# Side-chain swaps in a minibinder against PilT

An isoleucine stands out from a helix of the bacterial twitching motility protein PilT, a hydrophobic knob among largely polar neighbours. Our 63-residue minibinder lays two helices across this site.

Target sequence: MRLLLDTSTFLWWITDSDRLSKKGRDLLAGGRHDVWFSAVSSWEIVIKAALGRVTLPRDSEHFIAEQISINAFQVLPIHLKHTLKVASLPSLHRDPFDRLLIAQALSEDFTILSGDSQVAAYPVPVVW

Starting binder: MDESGFTPDEKRAVRMFRRLAGRHKNLLERAPGDGAKRAQILAELAEAVRFFARYFAWLRAQQ

The two are predicted to dock like this:
Amino acid sequence: MRLLLDTSTFLWWITDSDRLSKKGRDLLAGGRHDVWFSAVSSWEIVIKAALGRVTLPRDSEHFIAEQISINAFQVLPIHLKHTLKVASLPSLHRDPFDRLLIAQALSEDFTILSGDSQVAAYPVPVVW
Amino acid sequence: MDESGFTPDEKRAVRMFRRLAGRHKNLLERAPGDGAKRAQILAELAEAVRFFARYFAWLRAQQ
Repeated sequence: MRLLLDTSTFLWWITDSDRLSKKGRDLLAGGRHDVWFSAVSSWEIVIKAALGRVTLPRDSEHFIAEQISINAFQVLPIHLKHTLKVASLPSLHRDPFDRLLIAQALSEDFTILSGDSQVAAYPVPVVW
Repeated sequence: MDESGFTPDEKRAVRMFRRLAGRHKNLLERAPGDGAKRAQILAELAEAVRFFARYFAWLRAQQ
């Protein structure tokens, strides 16, 4: 399975949070699936850290890069086709980070690892 | 490793490292052949070892 993390799932994994479901934790810990981290999520974290809504133990640039590397996550860049695919999504909610992540998953055939019911409402594979 | 004298945060750090080490082991098993992919996974594991050594030292220094 090709897994694409949402931002919260990434943060909950790297902090060993109880908010991460048992199934999600087992999928990530098992190393049996290709796990991808999106540039959308790094952008969201940087914005939220600058706004004081997320606290990181060091500057976001070094911390995020370090966590991606030590977890052996693959990086999904943002391509033009991902941004254009957003136009085809139903208007189910207004979170631009979620909508772009969903567009990426549809464009690149990922399953999203997310516990967010608003993400699961889209026509995209979701596990939790 | 004997965890009987560790704080809750130290026990959590050991668990996090064990999960990461297990993940890297399984990634190596899925990467048949000897190439750039295996070298990358091994380098990332080495980085994880160094990160958790520093993190564990930091946790003990806070006691």

That isoleucine is target I70. The binder's first helix reaches it and also faces target D16 and the stretch around target G31, while the second faces target E66 through A72. All structures and binding effects here come from computation rather than experiment. Each design is compared with the parent, the best binder so far.

1. Q: In helix 2, binder K37 has no steady partner and A48 rests against target I70. What do K37→E and A48→M do? A: The design underperforms in silico, and the parent stays. It cannot be placed reliably on the target. Methionine may be too long for the space beside target I70, though the charge reversal could also matter.

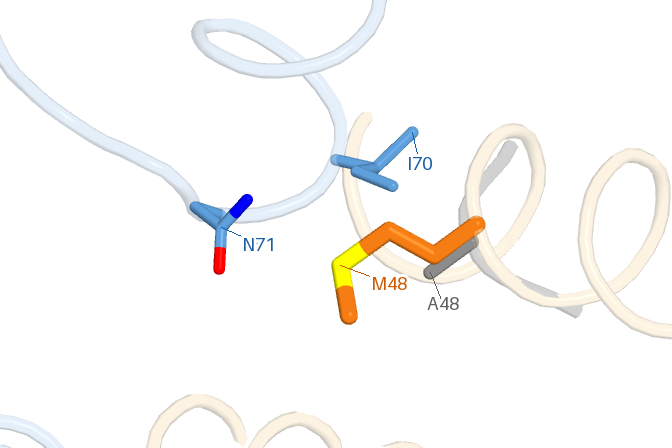
A48→M laid onto the parent's pose near target I70 and N71, with the old side chain gray, the new one orange and target residues blue. These views use one predicted model apiece and draw its polar contacts as dashes; only those that persist from model to model count as bonds in the text.

2. Q: Binder E44, in helix 2, touches target S69 and A72. How does E44→Q fare? A: The swap is computed to be favorable and is carried forward. Q44 keeps only the contact with target A72, so the contacts do not explain the gain. Perhaps a neutral amide is easier than a charge to shield from water against these uncharged residues.

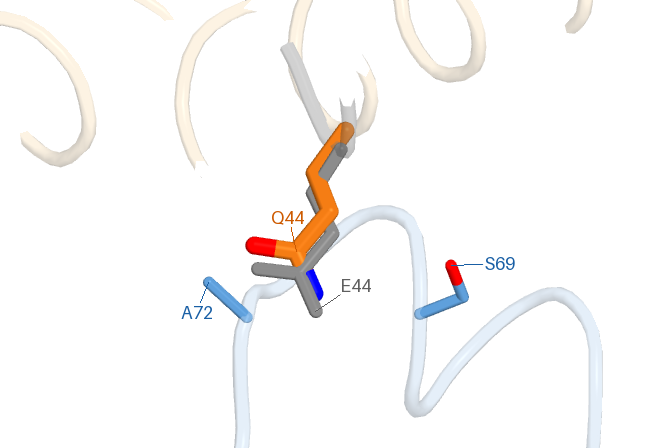
E44→Q beside target S69 and A72.

3. Q: Binder R23, in helix 1, hydrogen-bonds to the backbone of target L28, N71 and A72 and leans on target A29 and F73. Binder A48 meets target I70. What about R23→S with A48→V? A: The pair is predicted to diminish binding greatly and is dropped. No dependable binding mode emerges. Serine is probably too short to span those backbone groups, and branched valine may crowd target I70.

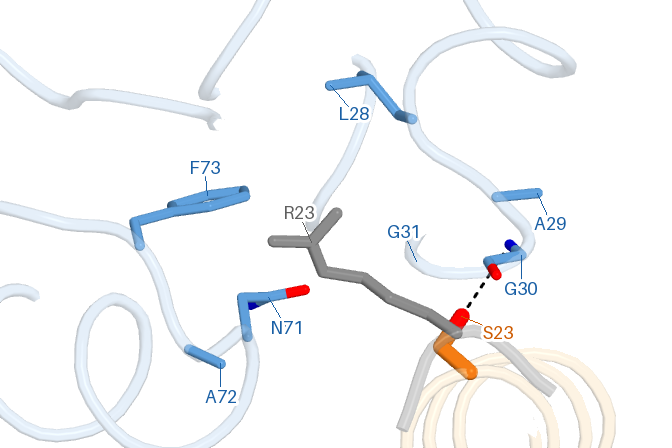
R23→S with target L28 through G31 and N71 through F73.

4. Q: Binder R12, in helix 1, touches target D16 and hydrogen-bonds to its backbone. Binder F51, in helix 2, lies against target E66 and I70. What follows from R12→K and F51→H? A: This design is computed to be unfavorable, so the parent stands. K12 still touches target D16 but bonds to the backbone of target T15. H51 keeps both neighbours and adds a hydrogen bond to target E66, which may not repay a smaller, more polar ring or the loss of arginine.

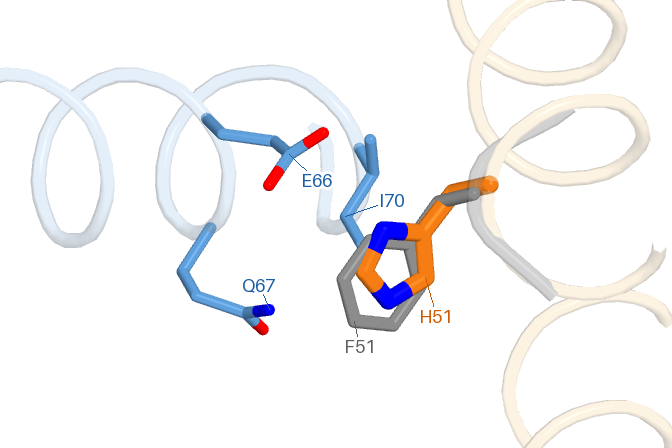
F51→H with target E66, Q67 and I70.

5. Q: Binder H24, in helix 1, hydrogen-bonds to the backbone of target I70 and touches target N71, while binder A48 sits against that same isoleucine. Suppose we make H24→F and A48→F? A: The design underperforms badly in silico and is set aside. Its placement is uncertain, so we can only infer a cause: phenylalanine cannot make histidine's side-chain hydrogen bond, and a ring may not fit where alanine does.

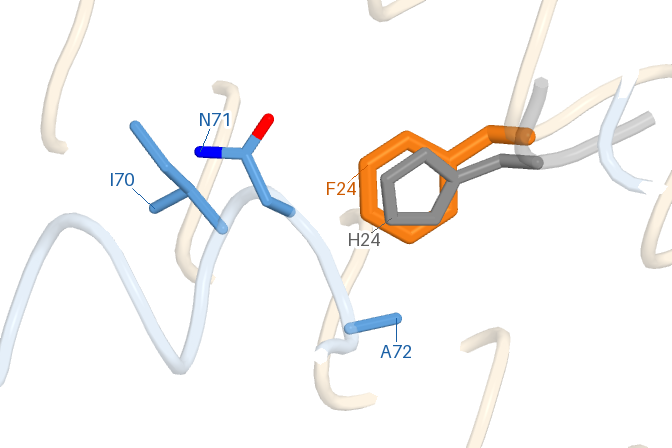
H24→F beside target I70, N71 and A72.

6. Q: Binder F51 contacts target E66 and I70, and binder Y55, a turn along helix 2, has no lasting contact. How do F51→Y and Y55→R compare with the parent? A: They are predicted to boost binding, and both are kept. Y51 preserves the ring's contacts and hydrogen-bonds to target Q67, while binder Q44 now touches target S69. The added hydroxyl is a plausible cause, although R55 could contribute even without a steady partner.

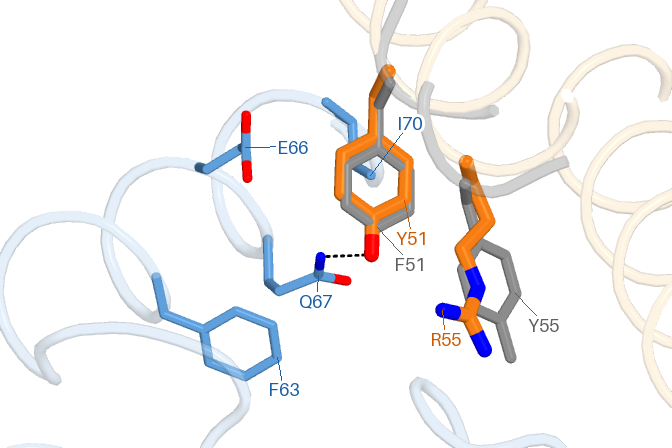
F51→Y and Y55→R with target F63, E66, Q67 and I70.

7. Q: Binder R30, in helix 1, forms a salt bridge with target D34, touches target R32 and bonds to the backbone of target G31. Binder R54, in helix 2, pairs with target E66. What do R30→E and R54→E bring? A: The swaps are computed to be unfavorable, and neither is kept. E30 only grazes target G31 and R32, and E54 loses steady contact. Both salt bridges vanish, suggesting that these target acids prefer positive partners.

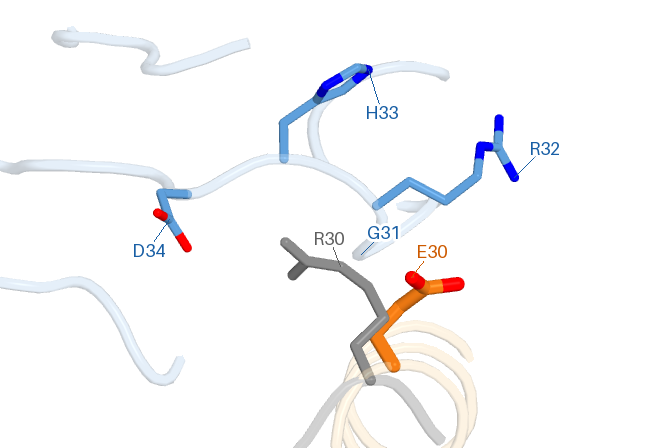
R30→E near target G31, R32, H33 and D34.

8. Q: Binder L27, in helix 1, covers target G31. Binder Y51 touches target E66 and I70 and bonds to target Q67. What happens with L27→R and Y51→E? A: Binding is predicted to diminish sharply, and the parent stays. R27 still meets target G31, but E51 loses the hydrogen bond and brings negative charge close to target E66. Among other shifts, binder R23 loses its bond to target A72 and its contact with target F73. Repulsion is a likely contributor, but R27 may share the blame.

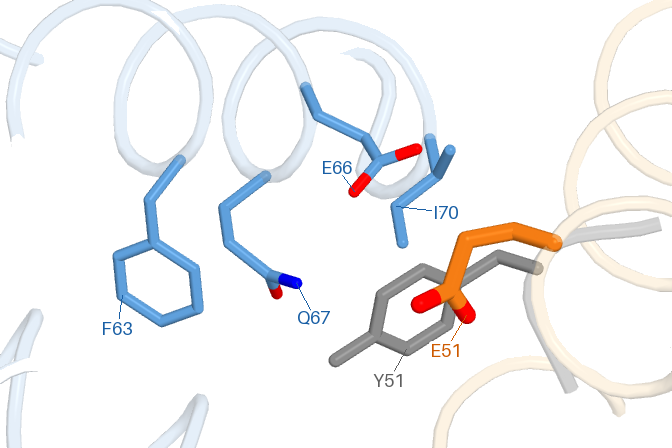
Y51→E with target F63, E66, Q67 and I70.

9. Q: Binder E47, in helix 2, hydrogen-bonds to target S69, touches target I70 and sits near the like charge of target E66. Where does E47→Q leave us? A: The design runs about level in silico, so the parent keeps E47. Q47 retains the hydrogen bond but sheds both the like-charge pairing and the contact with target I70. These changes may cancel, or each may matter little.

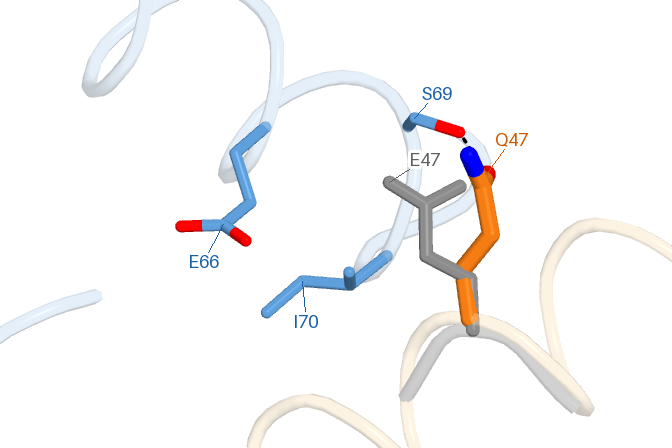
E47→Q beside target E66, S69 and I70.

10. Q: Binder M16, in helix 1, lies against target T15 and D16, while binder R50, in helix 2, has no regular partner. What is the effect of M16→Q and R50→Q? A: The pair is computed to be roughly neutral and is not adopted. Q16 still touches target D16 and bonds to the backbone of target I14, and Q50 stays unengaged. A polar contact may simply replace some of methionine's packing.

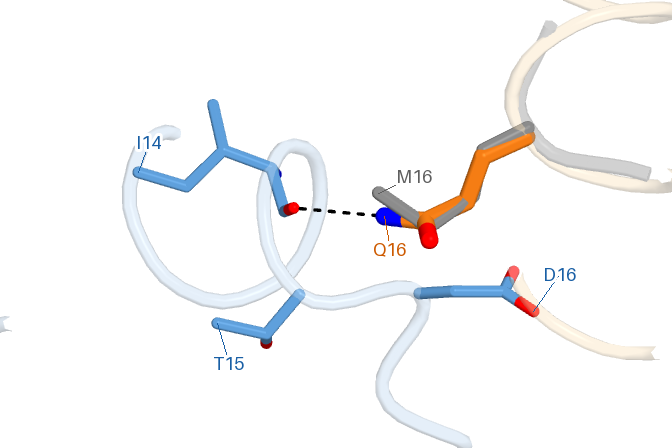
M16→Q with target I14, T15 and D16.

11. Q: Binder R19, in helix 1, touches target W13 and forms a salt bridge with target D16, close to the like charge of target R25. Binder Q44 touches target S69 and A72. What of R19→T with Q44→N? A: This design outperforms the parent in silico and replaces it. T19 nestles against target W13 and A29. N44 keeps its neighbours and hydrogen-bonds to both the backbone and side chain of target S69. Relieved repulsion, a better-placed amide or both may outweigh the lost salt bridge.

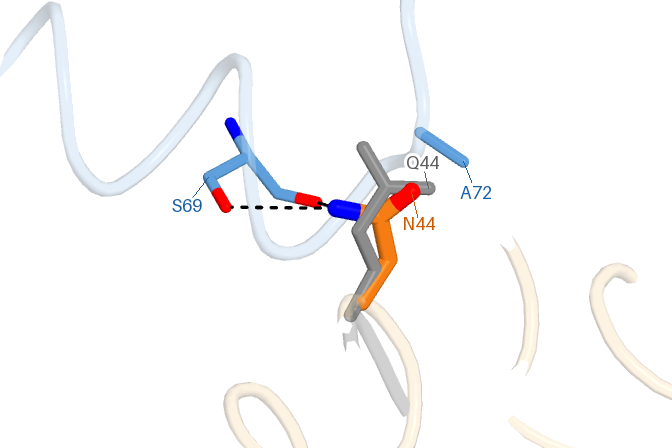
Q44→N beside target S69 and A72.

12. Q: Binder H24 bonds to the backbone of target I70 and touches target N71 and A72. Binder P32, in a loop, makes no steady contact. How do H24→Y and P32→R turn out? A: They are computed to be favorable, and both pass to the new parent. Y24 keeps the backbone bond and the contact with target A72, while the new arginine finds no lasting partner. Binder R23 gains a backbone-to-backbone bond with target A29 and binder R30 reaches target H33, though binder L20 and N26 lose some packing. Tyrosine may reseat helix 1, but so might removing the proline.

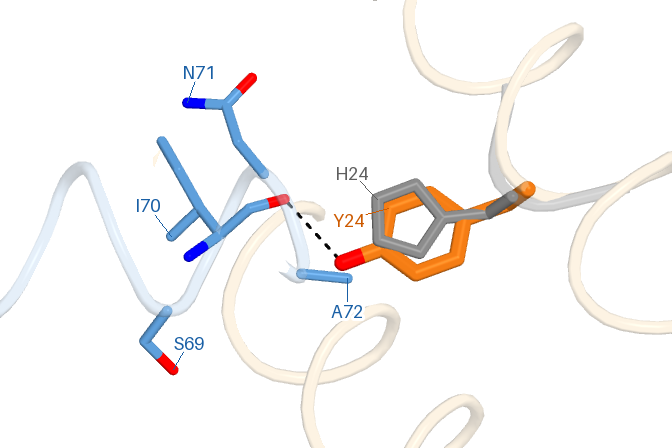
H24→Y with target S69, I70, N71 and A72.

13. Q: Binder R30 now touches target R32 and H33, bonds to the former's backbone and pairs with target D34. Binder N44 hydrogen-bonds to target S69 and touches target A72. What if we make R30→E and N44→Q? A: The design underperforms by a wide margin in silico and is dropped. E30 forms a salt bridge with target R32, and Q44 touches only target A72. The new bridge apparently cannot replace the old one together with the hydrogen bonds lost at both positions.

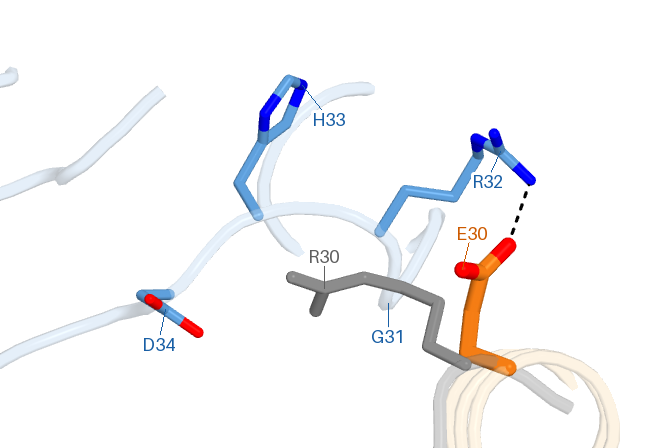
R30→E alongside target G31, R32, H33 and D34.

14. Q: Binder R12 engages target D16 through a salt bridge and a backbone hydrogen bond, and binder M16 touches the same aspartate. What comes of R12→H and M16→Q? A: The swaps are predicted to diminish binding, so the parent remains. H12 hydrogen-bonds to target D16 without a salt bridge, and Q16 again bonds to the backbone of target I14. Because M16→Q is tolerated in design 10, suspicion falls on the lost arginine, though that swap is not tested alone.

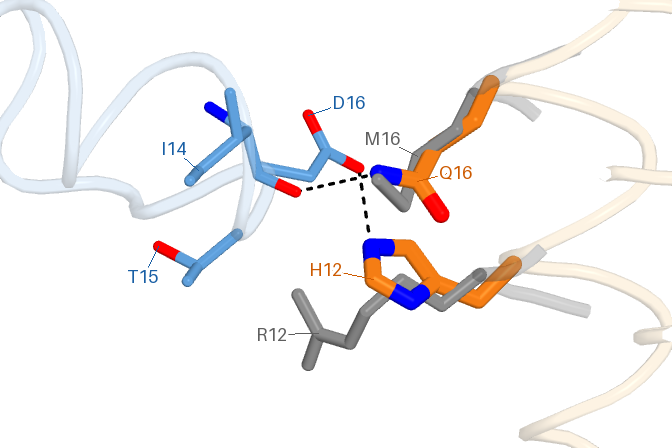
M16→Q and R12→H with target I14, T15 and D16.

15. Q: Binder L27 rests on target G31, and binder Y51 meets target E66 and I70 while bonding to target Q67. How does L27→R fare with Y51→F? A: The combination is computed to be strongly unfavorable and is discarded. The binder has no trustworthy placement. Phenylalanine lacks the hydroxyl that reaches target Q67, yet earlier parents sit on the target with F51. Since design 8 also carries L27→R, a charged side chain over target G31 may be poorly tolerated.

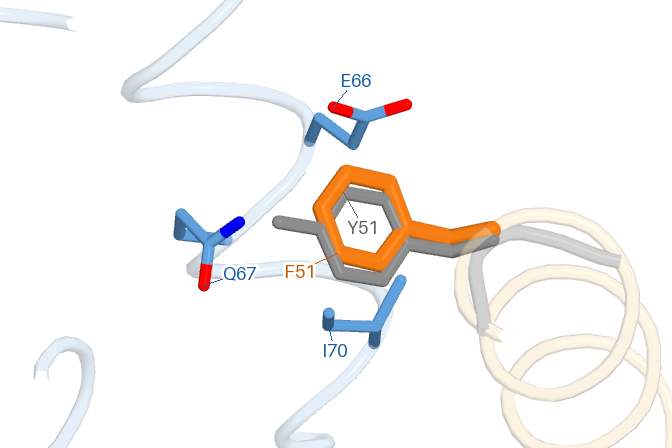
Y51→F laid onto the parent's pose near target E66, Q67 and I70.

16. Q: Binder T19 touches target W13 and A29, and binder Y51 engages target E66, Q67 and I70. What do T19→W and Y51→N do? A: The design underperforms in silico, and neither swap is kept. W19 adds a contact with target R25. N51 touches target I70 and hydrogen-bonds to target E66 instead of Q67. Losing the aromatic ring may cost more than these contacts return, or tryptophan may be an awkward fit.

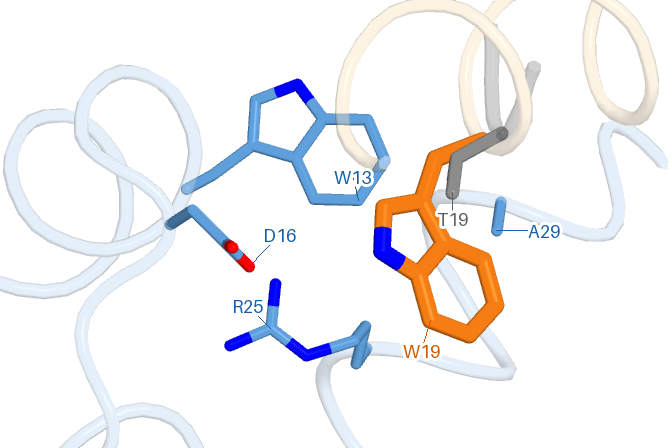
T19→W with target W13, D16, R25 and A29.

The best binder overall is design 12, which far outperforms the start in silico and has a confidently predicted interface. It carries R19→T, H24→Y, P32→R, E44→N (by way of Q), F51→Y and Y55→R.

Final binder: MDESGFTPDEKRAVRMFRTLAGRYKNLLERARGDGAKRAQILANLAEAVRYFARRFAWLRAQQ

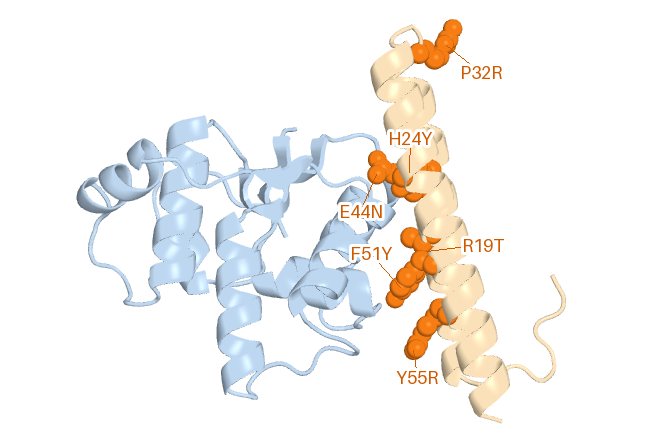
The whole final complex, with the target pale blue, the binder pale orange and side chains that differ from the start as orange spheres.

So what does PilT want from a binder? Most swaps come in pairs, so preferences at single positions are largely inferred. On binder helix 1, the predictions favor arginines at 12 and 30, facing target D16 and D34, and at 23, reaching the backbone of target L28, N71 and A72. They also favor a small neutral residue at 19, leucine at 27, and a ring at 24 that can hydrogen-bond to the backbone of target I70, as tyrosine does.

On binder helix 2, the predictions favor a short neutral amide at 44 for target S69, alanine at 48 against target I70, tyrosine at 51 to cover that isoleucine and reach target Q67, and arginine at 54 for target E66. Binder positions 16 and 47 appear to tolerate glutamine. The computed outcomes argue against extra bulk at 48, a shortened side chain at 23, arginine at 27, and acids at 30, 44, 51 or 54.